# Mutating a nanobody against a DUF5615 domain-containing protein

The target was a DUF5615 domain-containing protein from the Terrabacteria group.

Target sequence: MTRDNHEFTALYIKLYFDEDVSRKIMVNLRNRGYNVLHACEAEMLEKEDHEQLEFAIGQGRTVVTHNRDDFKELHKQYLDSERGHYGIIIAKRRRDNEIVIAKLLDLLNKVTASEIKSQLRYL

Starting nanobody (both chains numbered sequentially): EVQLVESGGGLVQAGGSLRLSCAASGFTVSSSPMGWYRQAPGKQRVVVASILDLGNTKYPDSVKGRFTISRDNAKNTVYLQMNSLKPEDTAVYYCAKENYGINSLHHWGQGTQVTVSS

Predicted starting complex, target first:
């Protein structure tokens, strides 16, 4: 099997927000130049969590979600089946979007797309 | 029409320095993520520097501390300062403009050759 080196993407993580994550957070990060796609833009609203993860994989994107239990289970299932993904970030639901934004910015500046591949991170 | 023209490549001895330039037209360099990539013979094109709209930069470990990406908005030009060059830095260097969204294809320049002799 020839190794596929399609990862000549930028060093910064490309994000995919599922429907639970505020569009205001997405707009803020996009205005700062980060590559962020939201489920509403991809016509993925009301899709199941496994469909969201599969879509993100097809896009080479890291999932951001507030849904801890379902995505933690999906991550375990993918590891057990030796199937990769481009990362999952579980962000604690907060009243103030600025808290989530700050934590995402810190992660985006410290972690590369290669480093988060097939990882689960908590914010 | 988006155009990117790299220049400043050449032959340099190990330990030396080069500054690459990427003259952009058809867009403003501060309005898009920009990057420098390189491709050694028989290898895939890989990123060596990225700069975001607001000026944040990032580098892979292989060049961190030696390479610096910058831009001059008045000249609509992006630069790559390469210091402490090594023979393994020998490659064609490309400037790239990243697009956002589902269709995130890069715009590329023609490339400029950098050859580092031991």
């Amino acid at each position: 099997m020839t190794r596929d080196n399609h990862e000549f993407t930028a060093l910064y993580i490309k994000l995919y927000f599922d429907e639970d994550v505020s569009r205001k957070i997405m707009v803020n990060l996009r205005n700062r130049g980060y590559n962020v796609l939201h489920a509403c833009e991809a016509e993925m609203l009301e899709k199941e969590d496994h469909e969201q993860l599969e879509f993100a994989i097809g896009q080479g994107r890291t999932v951001v979600t507030h849904n801890r239990d379902d995505f933690k289970e999906l991550h375990k299932q993918y590891l057990d089946s030796e199937r990769g993904h481009y990362g999952i970030i579980i962000a604690k639901r907060r009243r103030d979007n600025e808290i989530v934004i700050a934590k995402l910015l810190d992660l985006l500046n410290k972690v590369t797309a290669s480093e988060i591949k097939s990882q689960l991170r908590y914010l | 029409e988006v155009q990117l023209v790299e220049s400043g490549g050449g032959l340099v001895q190990a330990g030396g320095s080069l500054r690459l330039s990427c003259a952009a037209s058809g867009f403003t360099v501060s309005s898009s993520p920009m990057g420098w990539y390189r491709q050694a013979p028989g290898k895939q094109r890989v990123v060596v520097a990225s700069i975001l709209d607001l000026g944040n930069t990032k580098y892979p470990d292989s060049v961190k501390g030696r390479f610096t990406i910058s831009r001059d908005n008045a000249k609509n030009t992006v630069y790559l300062q390469m210091n402490s060059l090594k023979p393994e830095d020998t490659a064609v260097y490309y400037c790239a403009k990243e697009n956002y969204g589902i269709n995130s294809l890069h715009h590329w320049g023609q490339g400029t050759q950098v050859t580092v002799s031991s």

All structures here, and the effect of every mutation, were predicted by computer rather than measured.

## 1. T57W and S104D

When T57W and S104D were made, the nanobody was predicted to bind the target better. The starting design had no reliable placement on the target, so there were no old contacts to compare.

In the mutant, Asp104 in the nanobody's CDR3 loop formed salt bridges with target Lys14 and Arg61 and a hydrogen bond to target Asn35. A carboxylate suits these basic neighbors, offering a charge that serine lacks. Trp57, in CDR2, hydrogen-bonded to target Tyr12 through its backbone, which left the indole's role unclear. Neither mutation could be credited alone, and both were carried forward as the working design.

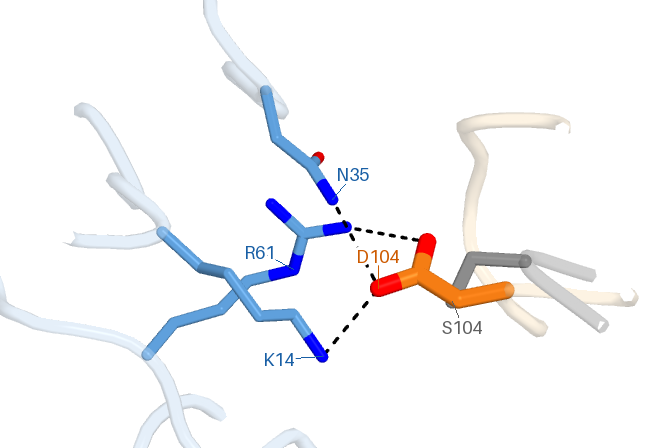
S104D with target Lys14, Asn35 and Arg61, showing the old side chain in gray, the new one in orange and target residues in blue. Each close-up shows one of several predicted models, with close polar atoms joined by dashes; only those that persist from model to model count as bonds in the text.

## 2. K58A and I102P

The short version for K58A with I102P: much worse predicted binding. In the working design, CDR2 Lys58 lay against target Tyr12 and Leu11, hydrogen-bonded to the former through its backbone, and reached the backbone of target Leu108 and Asn109 with its amine. CDR3 Ile102 touched target Leu37 and Ala42 and made a backbone hydrogen bond to target Gln59.

The mutant could not be placed with confidence. Alanine lacks lysine's reach, while proline restricts the backbone and removes its amide hydrogen, so either could have been responsible.

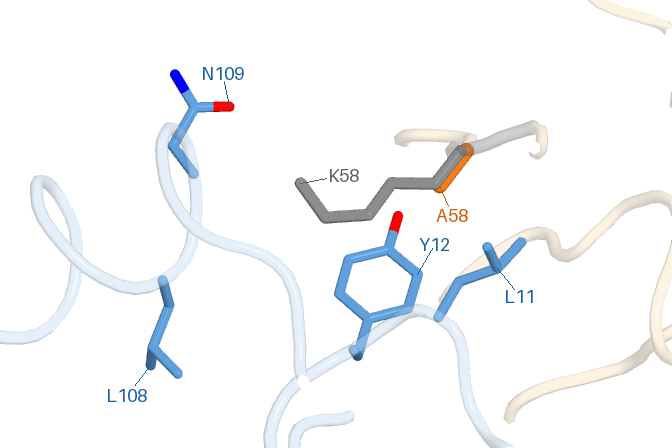
K58A laid onto the working design's pose, with target Leu11, Tyr12, Leu108 and Asn109.

## 3. K58H and G101D

As far as predicted binding went, K58H with G101D was strongly detrimental, and no dependable complex emerged. Histidine is polar, but probably too short and rigid to reproduce the bonds from nanobody Lys58 to the backbone of target Leu108 and Asn109.

Gly101, in CDR3, had made a backbone hydrogen bond to target Arg61. An aspartate near an arginine can look attractive, but glycine permits backbone angles that other residues resist, and the loop may have needed that freedom.

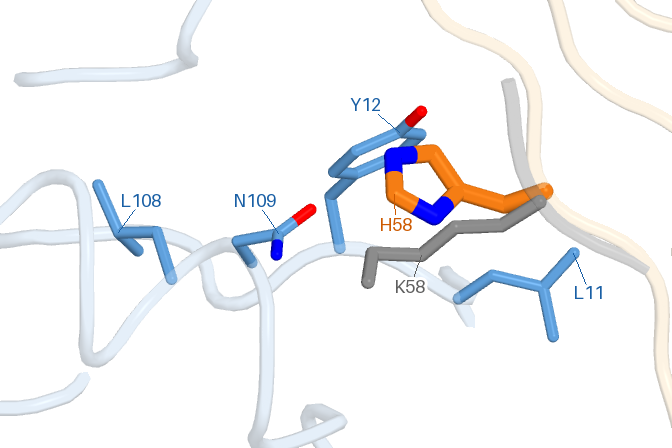
K58H superimposed on the working design's pose beside target Leu11, Tyr12, Leu108 and Asn109.

## 4. I102V and D104Y

In models of the complex, the I102V and D104Y mutant bound less favorably than the working design. Within CDR3, Val102 kept isoleucine's contacts with target Leu37, Ala42 and Gln59 and added target Phe55. Tyr104 hydrogen-bonded to target Lys14 but gave up aspartate's salt bridges and its bond to target Asn35.

Elsewhere, nanobody Asn99 gained a backbone hydrogen bond to target Asn35, nanobody Tyr100 met target Arg30, and nanobody Lys58 lost its bond to target Leu108. The added contacts may have failed to repay the lost charge pairing, although the two mutations were not separated.

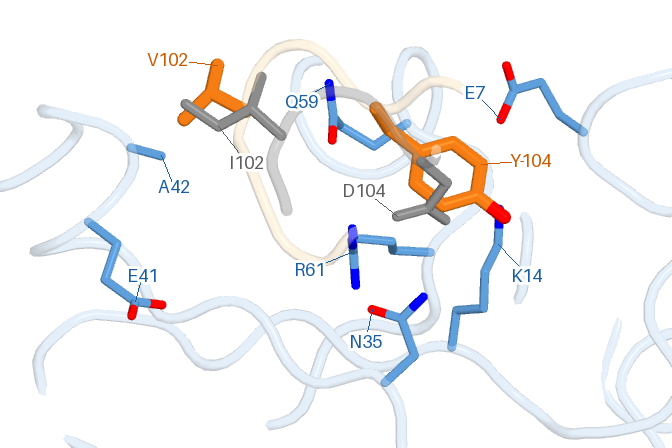
I102V and D104Y with target Glu7, Lys14, Asn35, Glu41, Ala42, Gln59 and Arg61.

## 5. K58Y

Compared with the working design, the nanobody carrying K58Y showed a large loss of predicted affinity and had no convincing pose. This mutant isolated CDR2 position 58. Lysine had offered both a hydrocarbon stem to lie along target Leu11 and Tyr12 and an amine to meet the helix backbone at target Leu108 and Asn109. Tyrosine can also pack and hydrogen-bond, but its rigid, uncharged ring presumably could not do both in this space.

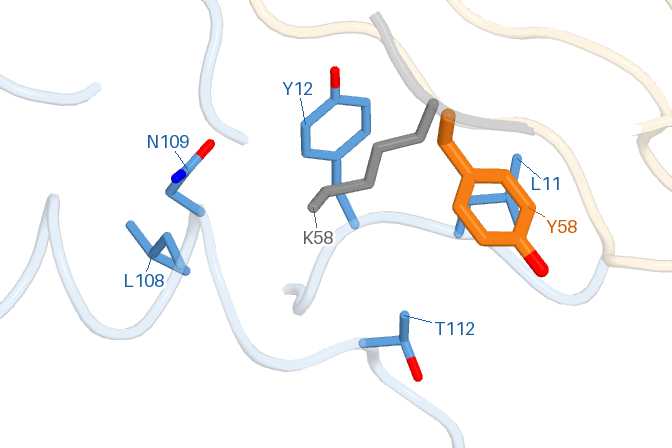
K58Y laid onto the working design's pose, with target Leu11, Tyr12, Leu108, Asn109 and Thr112.

## 6. L105V

Predicted binding with L105V worsened sharply, leaving the nanobody's placement uncertain. Leu105, in CDR3, had made no consistent contact with the target, so the contacts did not explain the result. Valine branches closer to the backbone and may have altered the loop next to nanobody Asp104. Even a conservative swap without a direct partner was therefore not safe.

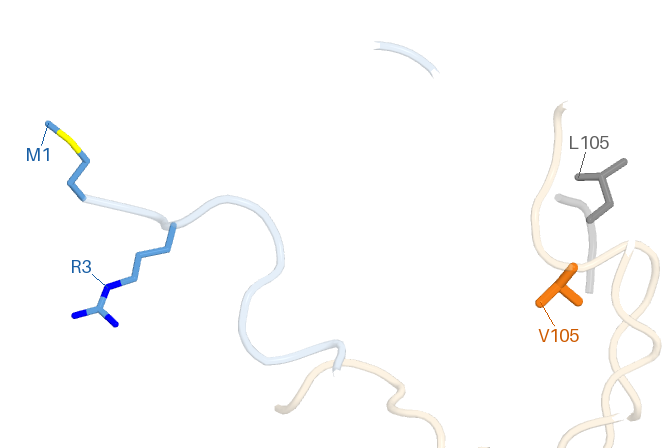
L105V with target Met1 and Arg3.

## 7. K58N and L105Y

When K58N and L105Y were made, the nanobody was expected to bind about equally well. CDR2 Asn58 still rested on target Tyr12 but lost lysine's hydrogen bonds and its contact with target Leu11. Nanobody Asn56 also lost a backbone hydrogen bond to target Tyr12. In CDR3, Tyr105 had no stable partner, like the leucine before it.

The contacts did not explain why these losses were tolerated, though one mutation might have offset the other. Mutant 1 remained the working design.

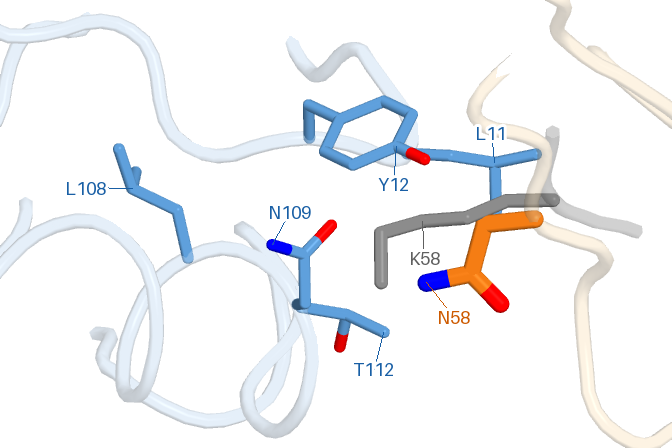
K58N with target Leu11, Tyr12, Leu108, Asn109 and Thr112.

## 8. K58V and N103M

In short, K58V with N103M gave far weaker computed binding, with no well-defined complex. Valine at CDR2 position 58 kept some hydrophobic surface for target Leu11 and Tyr12 but had no side-chain donor for the backbone of target Leu108 and Asn109. CDR3 Asn103 had no lasting target contact, although methionine could have changed the loop's shape. Losing the lysine was a plausible cause, but not the only candidate.

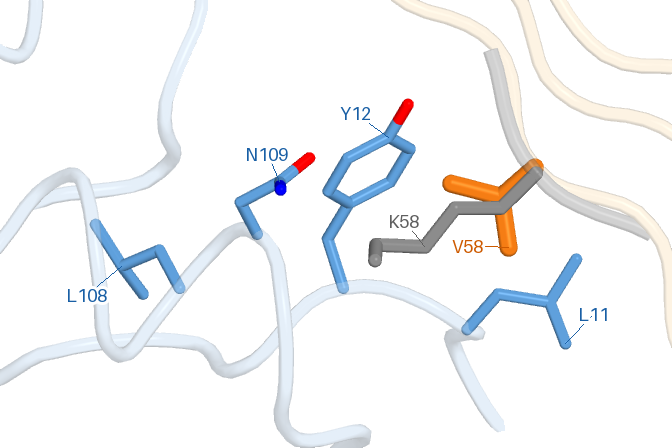
K58V overlaid on the working design's pose near target Leu11, Tyr12, Leu108 and Asn109.

## 9. L52F and D53S

For modelled binding to the target, L52F with D53S was highly detrimental. In CDR2, Leu52 had nestled against target Tyr12, Gly33 and Tyr34, while Asp53 leaned on target Arg32. The mutant had no trustworthy pose. Phenylalanine may have been too bulky for the space beside the two tyrosines, and serine removed a negative charge near an arginine, even though no salt bridge had been seen there.

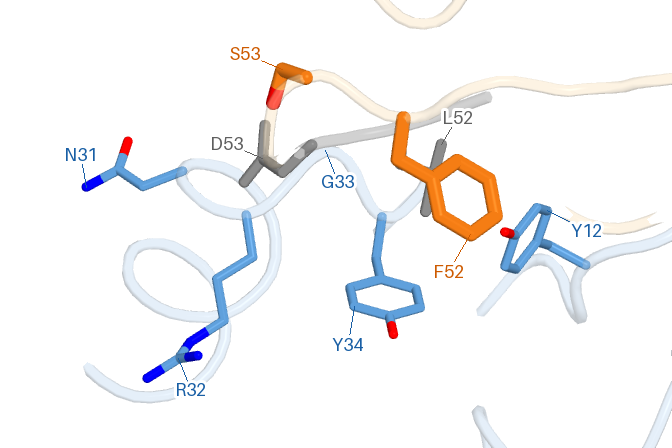
L52F and D53S laid onto the working design's pose, with target Tyr12, Asn31, Arg32, Gly33 and Tyr34.

## 10. G101W and N103H

In the computed complex, the G101W and N103H mutant bound far less favorably than the working design, and its position was unreliable. Both mutations lay in CDR3. Replacing the smallest residue with the largest could have disturbed the backbone hydrogen bond from nanobody Gly101 to target Arg61, which also paired with nanobody Asp104. His103 replaced a residue with no regular target partner, so its share was unknown.

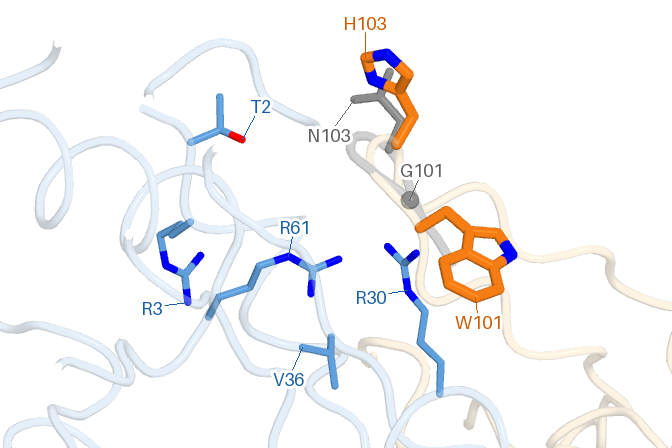
G101W and N103H with target Thr2, Arg3, Arg30, Val36 and Arg61.

## 11. L52Q and I102L

Relative to the working design, the nanobody carrying L52Q and I102L showed a steep drop in predicted affinity and no clear binding mode. Glutamine put a polar amide where CDR2 Leu52 had covered target Tyr12, Gly33 and Tyr34, a surface that probably suited a compact nonpolar group. Leucine preserved the hydrophobicity of CDR3 Ile102 but moved its branch point, possibly spoiling the fit against target Leu37 and Ala42.

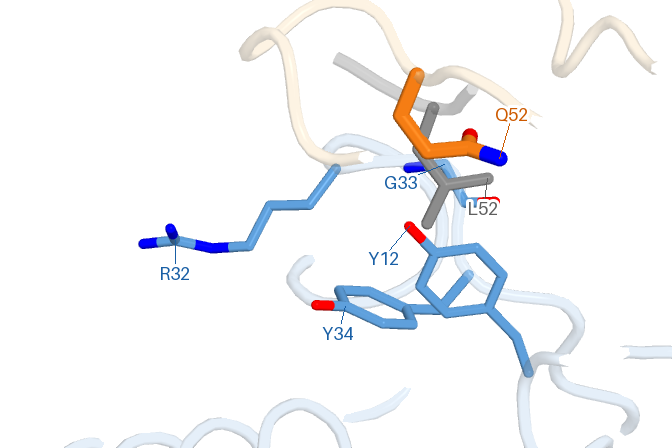
L52Q superimposed on the working design's pose beside target Tyr12, Arg32, Gly33 and Tyr34.

## 12. P33S and W57Y

Modelled binding with P33S and W57Y worsened greatly, and the mutant could not be positioned reliably. Pro33, in CDR1, had sat against target Gly33. Glycine leaves its backbone open to close packing, and serine may have served less well there than proline's rigid, nonpolar ring. CDR2 Trp57 had bonded to target Tyr12 through its backbone, which tyrosine could in principle also do, so any cost at that position was probably indirect.

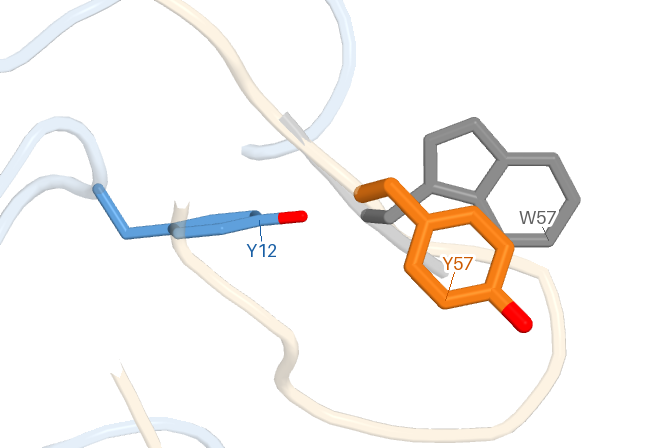
W57Y with target Tyr12.

## 13. W57L

When W57L was made alone, the nanobody was predicted to bind far worse and lost its defined pose. The side chain at CDR2 position 57 therefore mattered, which its backbone hydrogen bond to target Tyr12 did not explain. The large indole may have supported the shape of CDR2. That inference also fitted the uncertain poses with threonine and tyrosine there, although those designs had other differences.

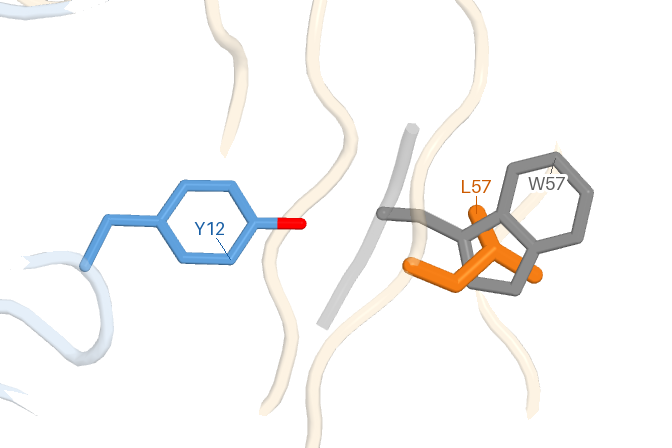
W57L with target Tyr12.

## 14. P33N and D104E

The short version for P33N with D104E: much poorer expected binding, and no credible complex. Asparagine replaced the CDR1 proline ring that had rested on target Gly33. Glutamate kept the charge of CDR3 Asp104 but held it one methylene farther out, perhaps too far to engage target Lys14, Asn35 and Arg61 together. Because position 33 changed too, the mutant did not prove that glutamate was unsuitable.

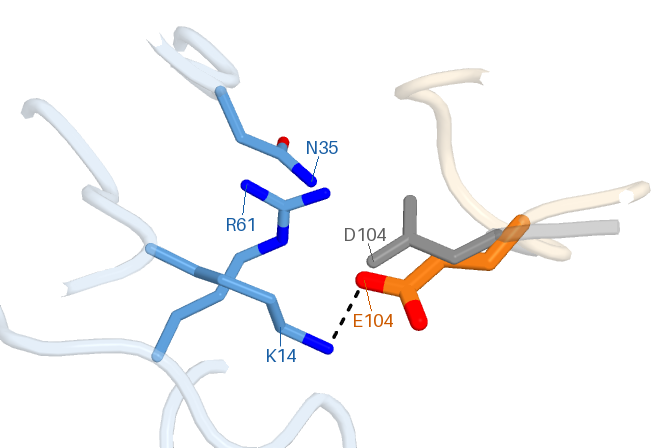
D104E with target Lys14, Asn35 and Arg61.

## 15. L105Y

As far as predicted binding went, L105Y alone was beneficial. Where CDR3 Leu105 had lacked a consistent partner, Tyr105 lay against Met1 and Arg3 in the target's N-terminal segment. A broad aromatic ring offers a good surface for such long, flexible side chains. Nearby, nanobody His106, His107 and Trp108 gained contacts with target Phe8, Met1 and Thr2, respectively.

In hindsight, K58N had probably cancelled this benefit in mutant 7. L105Y joined T57W and S104D in the working design.

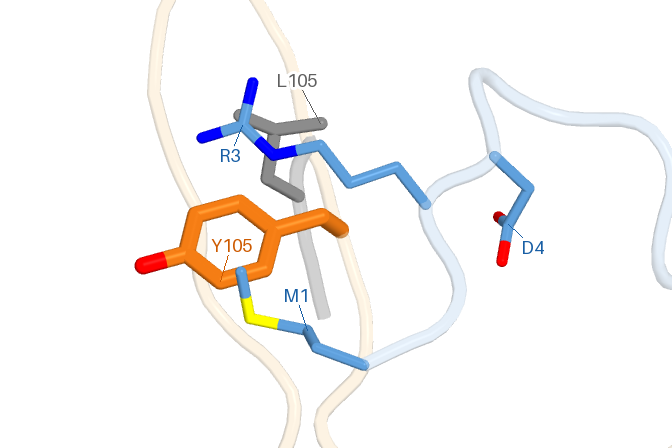
L105Y with target Met1, Arg3 and Asp4.

## 16. D53Y and D104V

In models of the complex, the D53Y and D104V mutant bound much less favorably than the new working design and had no secure placement. CDR2 Asp53 had only grazed target Arg32, though a tyrosine might have crowded that spot. The likelier cost lay in CDR3, where valine could replace neither the salt bridges from Asp104 to target Lys14 and Arg61 nor its hydrogen bond to target Asn35.

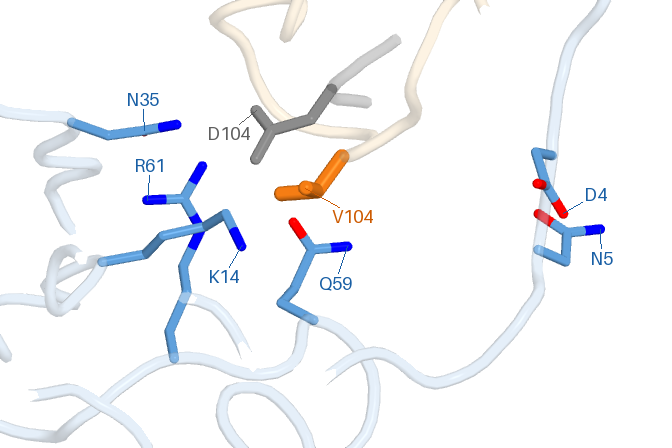
D104V with target Asp4, Asn5, Lys14, Asn35, Gln59 and Arg61.

## 17. K58A and Y105L

Against the working design, the nanobody carrying K58A and Y105L showed a large loss of computed affinity, and its pose became uncertain. Restoring leucine in CDR3 removed the ring that had met target Met1 and Arg3. Alanine in CDR2 removed most of the side chain that had run along target Leu11 and Tyr12 to reach target Leu108 and Asn109. Mutant 1 had held a pose with Leu105, so losing Lys58 probably made the difference.

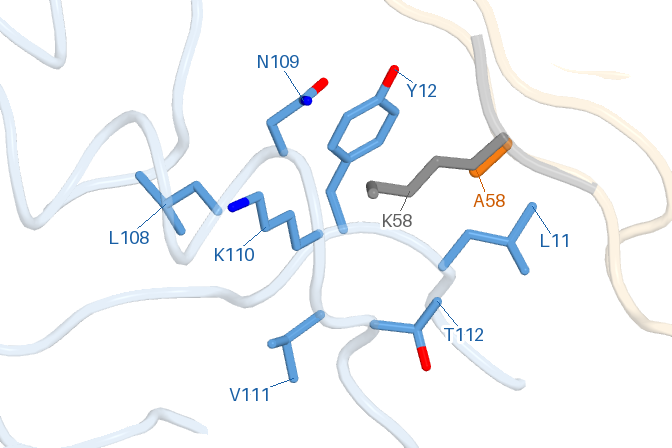
K58A laid onto the working design's pose, with target Leu11, Tyr12 and Leu108 through Thr112.

## 18. Y59M and H107Y

Predicted binding with Y59M and H107Y improved greatly. In CDR2, Met59 only brushed target Leu11, as tyrosine had. In CDR3, Tyr107 rested on target Arg3, whereas histidine had touched target Met1. Meanwhile, nanobody Asn56 and Trp108 lost their packing against target Tyr12 and Thr2, respectively.

Aromatic rings pair well with arginine, which may have helped, but these modest shifts did not account for so large a gain. Neither mutation was tested alone, and both were kept.

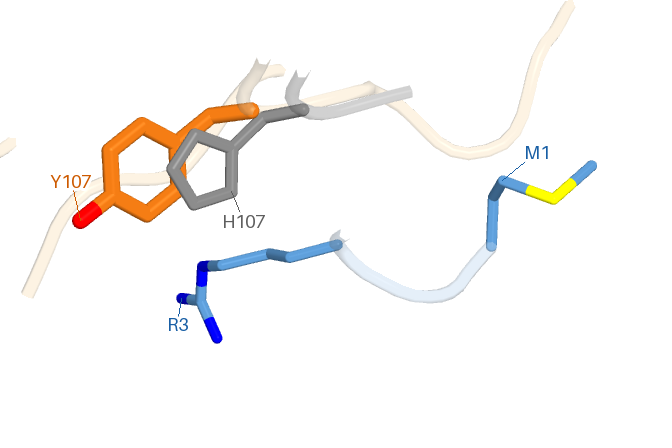
H107Y with target Met1 and Arg3.

## The final design and what the target favored

Mutant 18 ranked best overall, with far better predicted binding than the start. It carried T57W, Y59M, S104D, L105Y and H107Y.

Final sequence: EVQLVESGGGLVQAGGSLRLSCAASGFTVSSSPMGWYRQAPGKQRVVVASILDLGNWKMPDSVKGRFTISRDNAKNTVYLQMNSLKPEDTAVYYCAKENYGINDYHYWGQGTQVTVSS

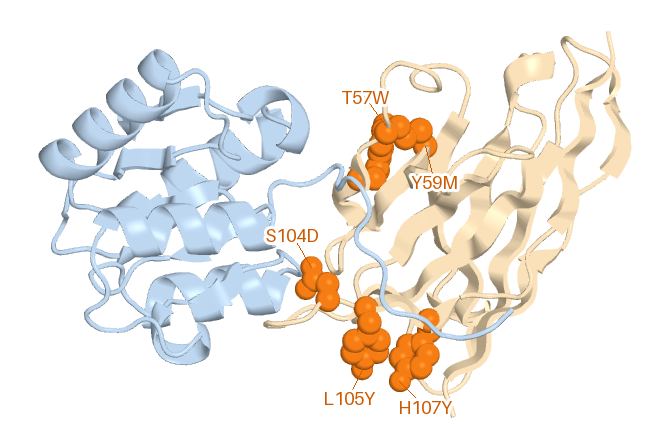
The final complex, with the target in pale blue, the nanobody in pale orange and side chains that differ from the start as orange spheres.

In CDR3, the predictions favored a short acidic residue, Asp104, facing target Lys14, Asn35 and Arg61. Flexible Gly101 and hydrophobic Ile102 accompanied it, the latter covering target Leu37 and Ala42. Tyrosine was preferred at nanobody position 105, although its contacts did not persist in the final model, and at 107 when paired with Met59. Nanobody His106 and Trp108 engaged target Asp4 and Phe8, with framework Tyr37 and Arg45 also meeting that ring.

Around target Tyr12 and Gly33, the predictions favored the nanobody's nonpolar Pro33 and Leu52, bulky Trp57, and long, amine-tipped Lys58. They argued most directly against shrinking Trp57, replacing Lys58 or putting valine at 105. Paired mutations also advised against removing the charge at 104, adding a side chain at 101, or reshaping nanobody positions 33, 52 and 102.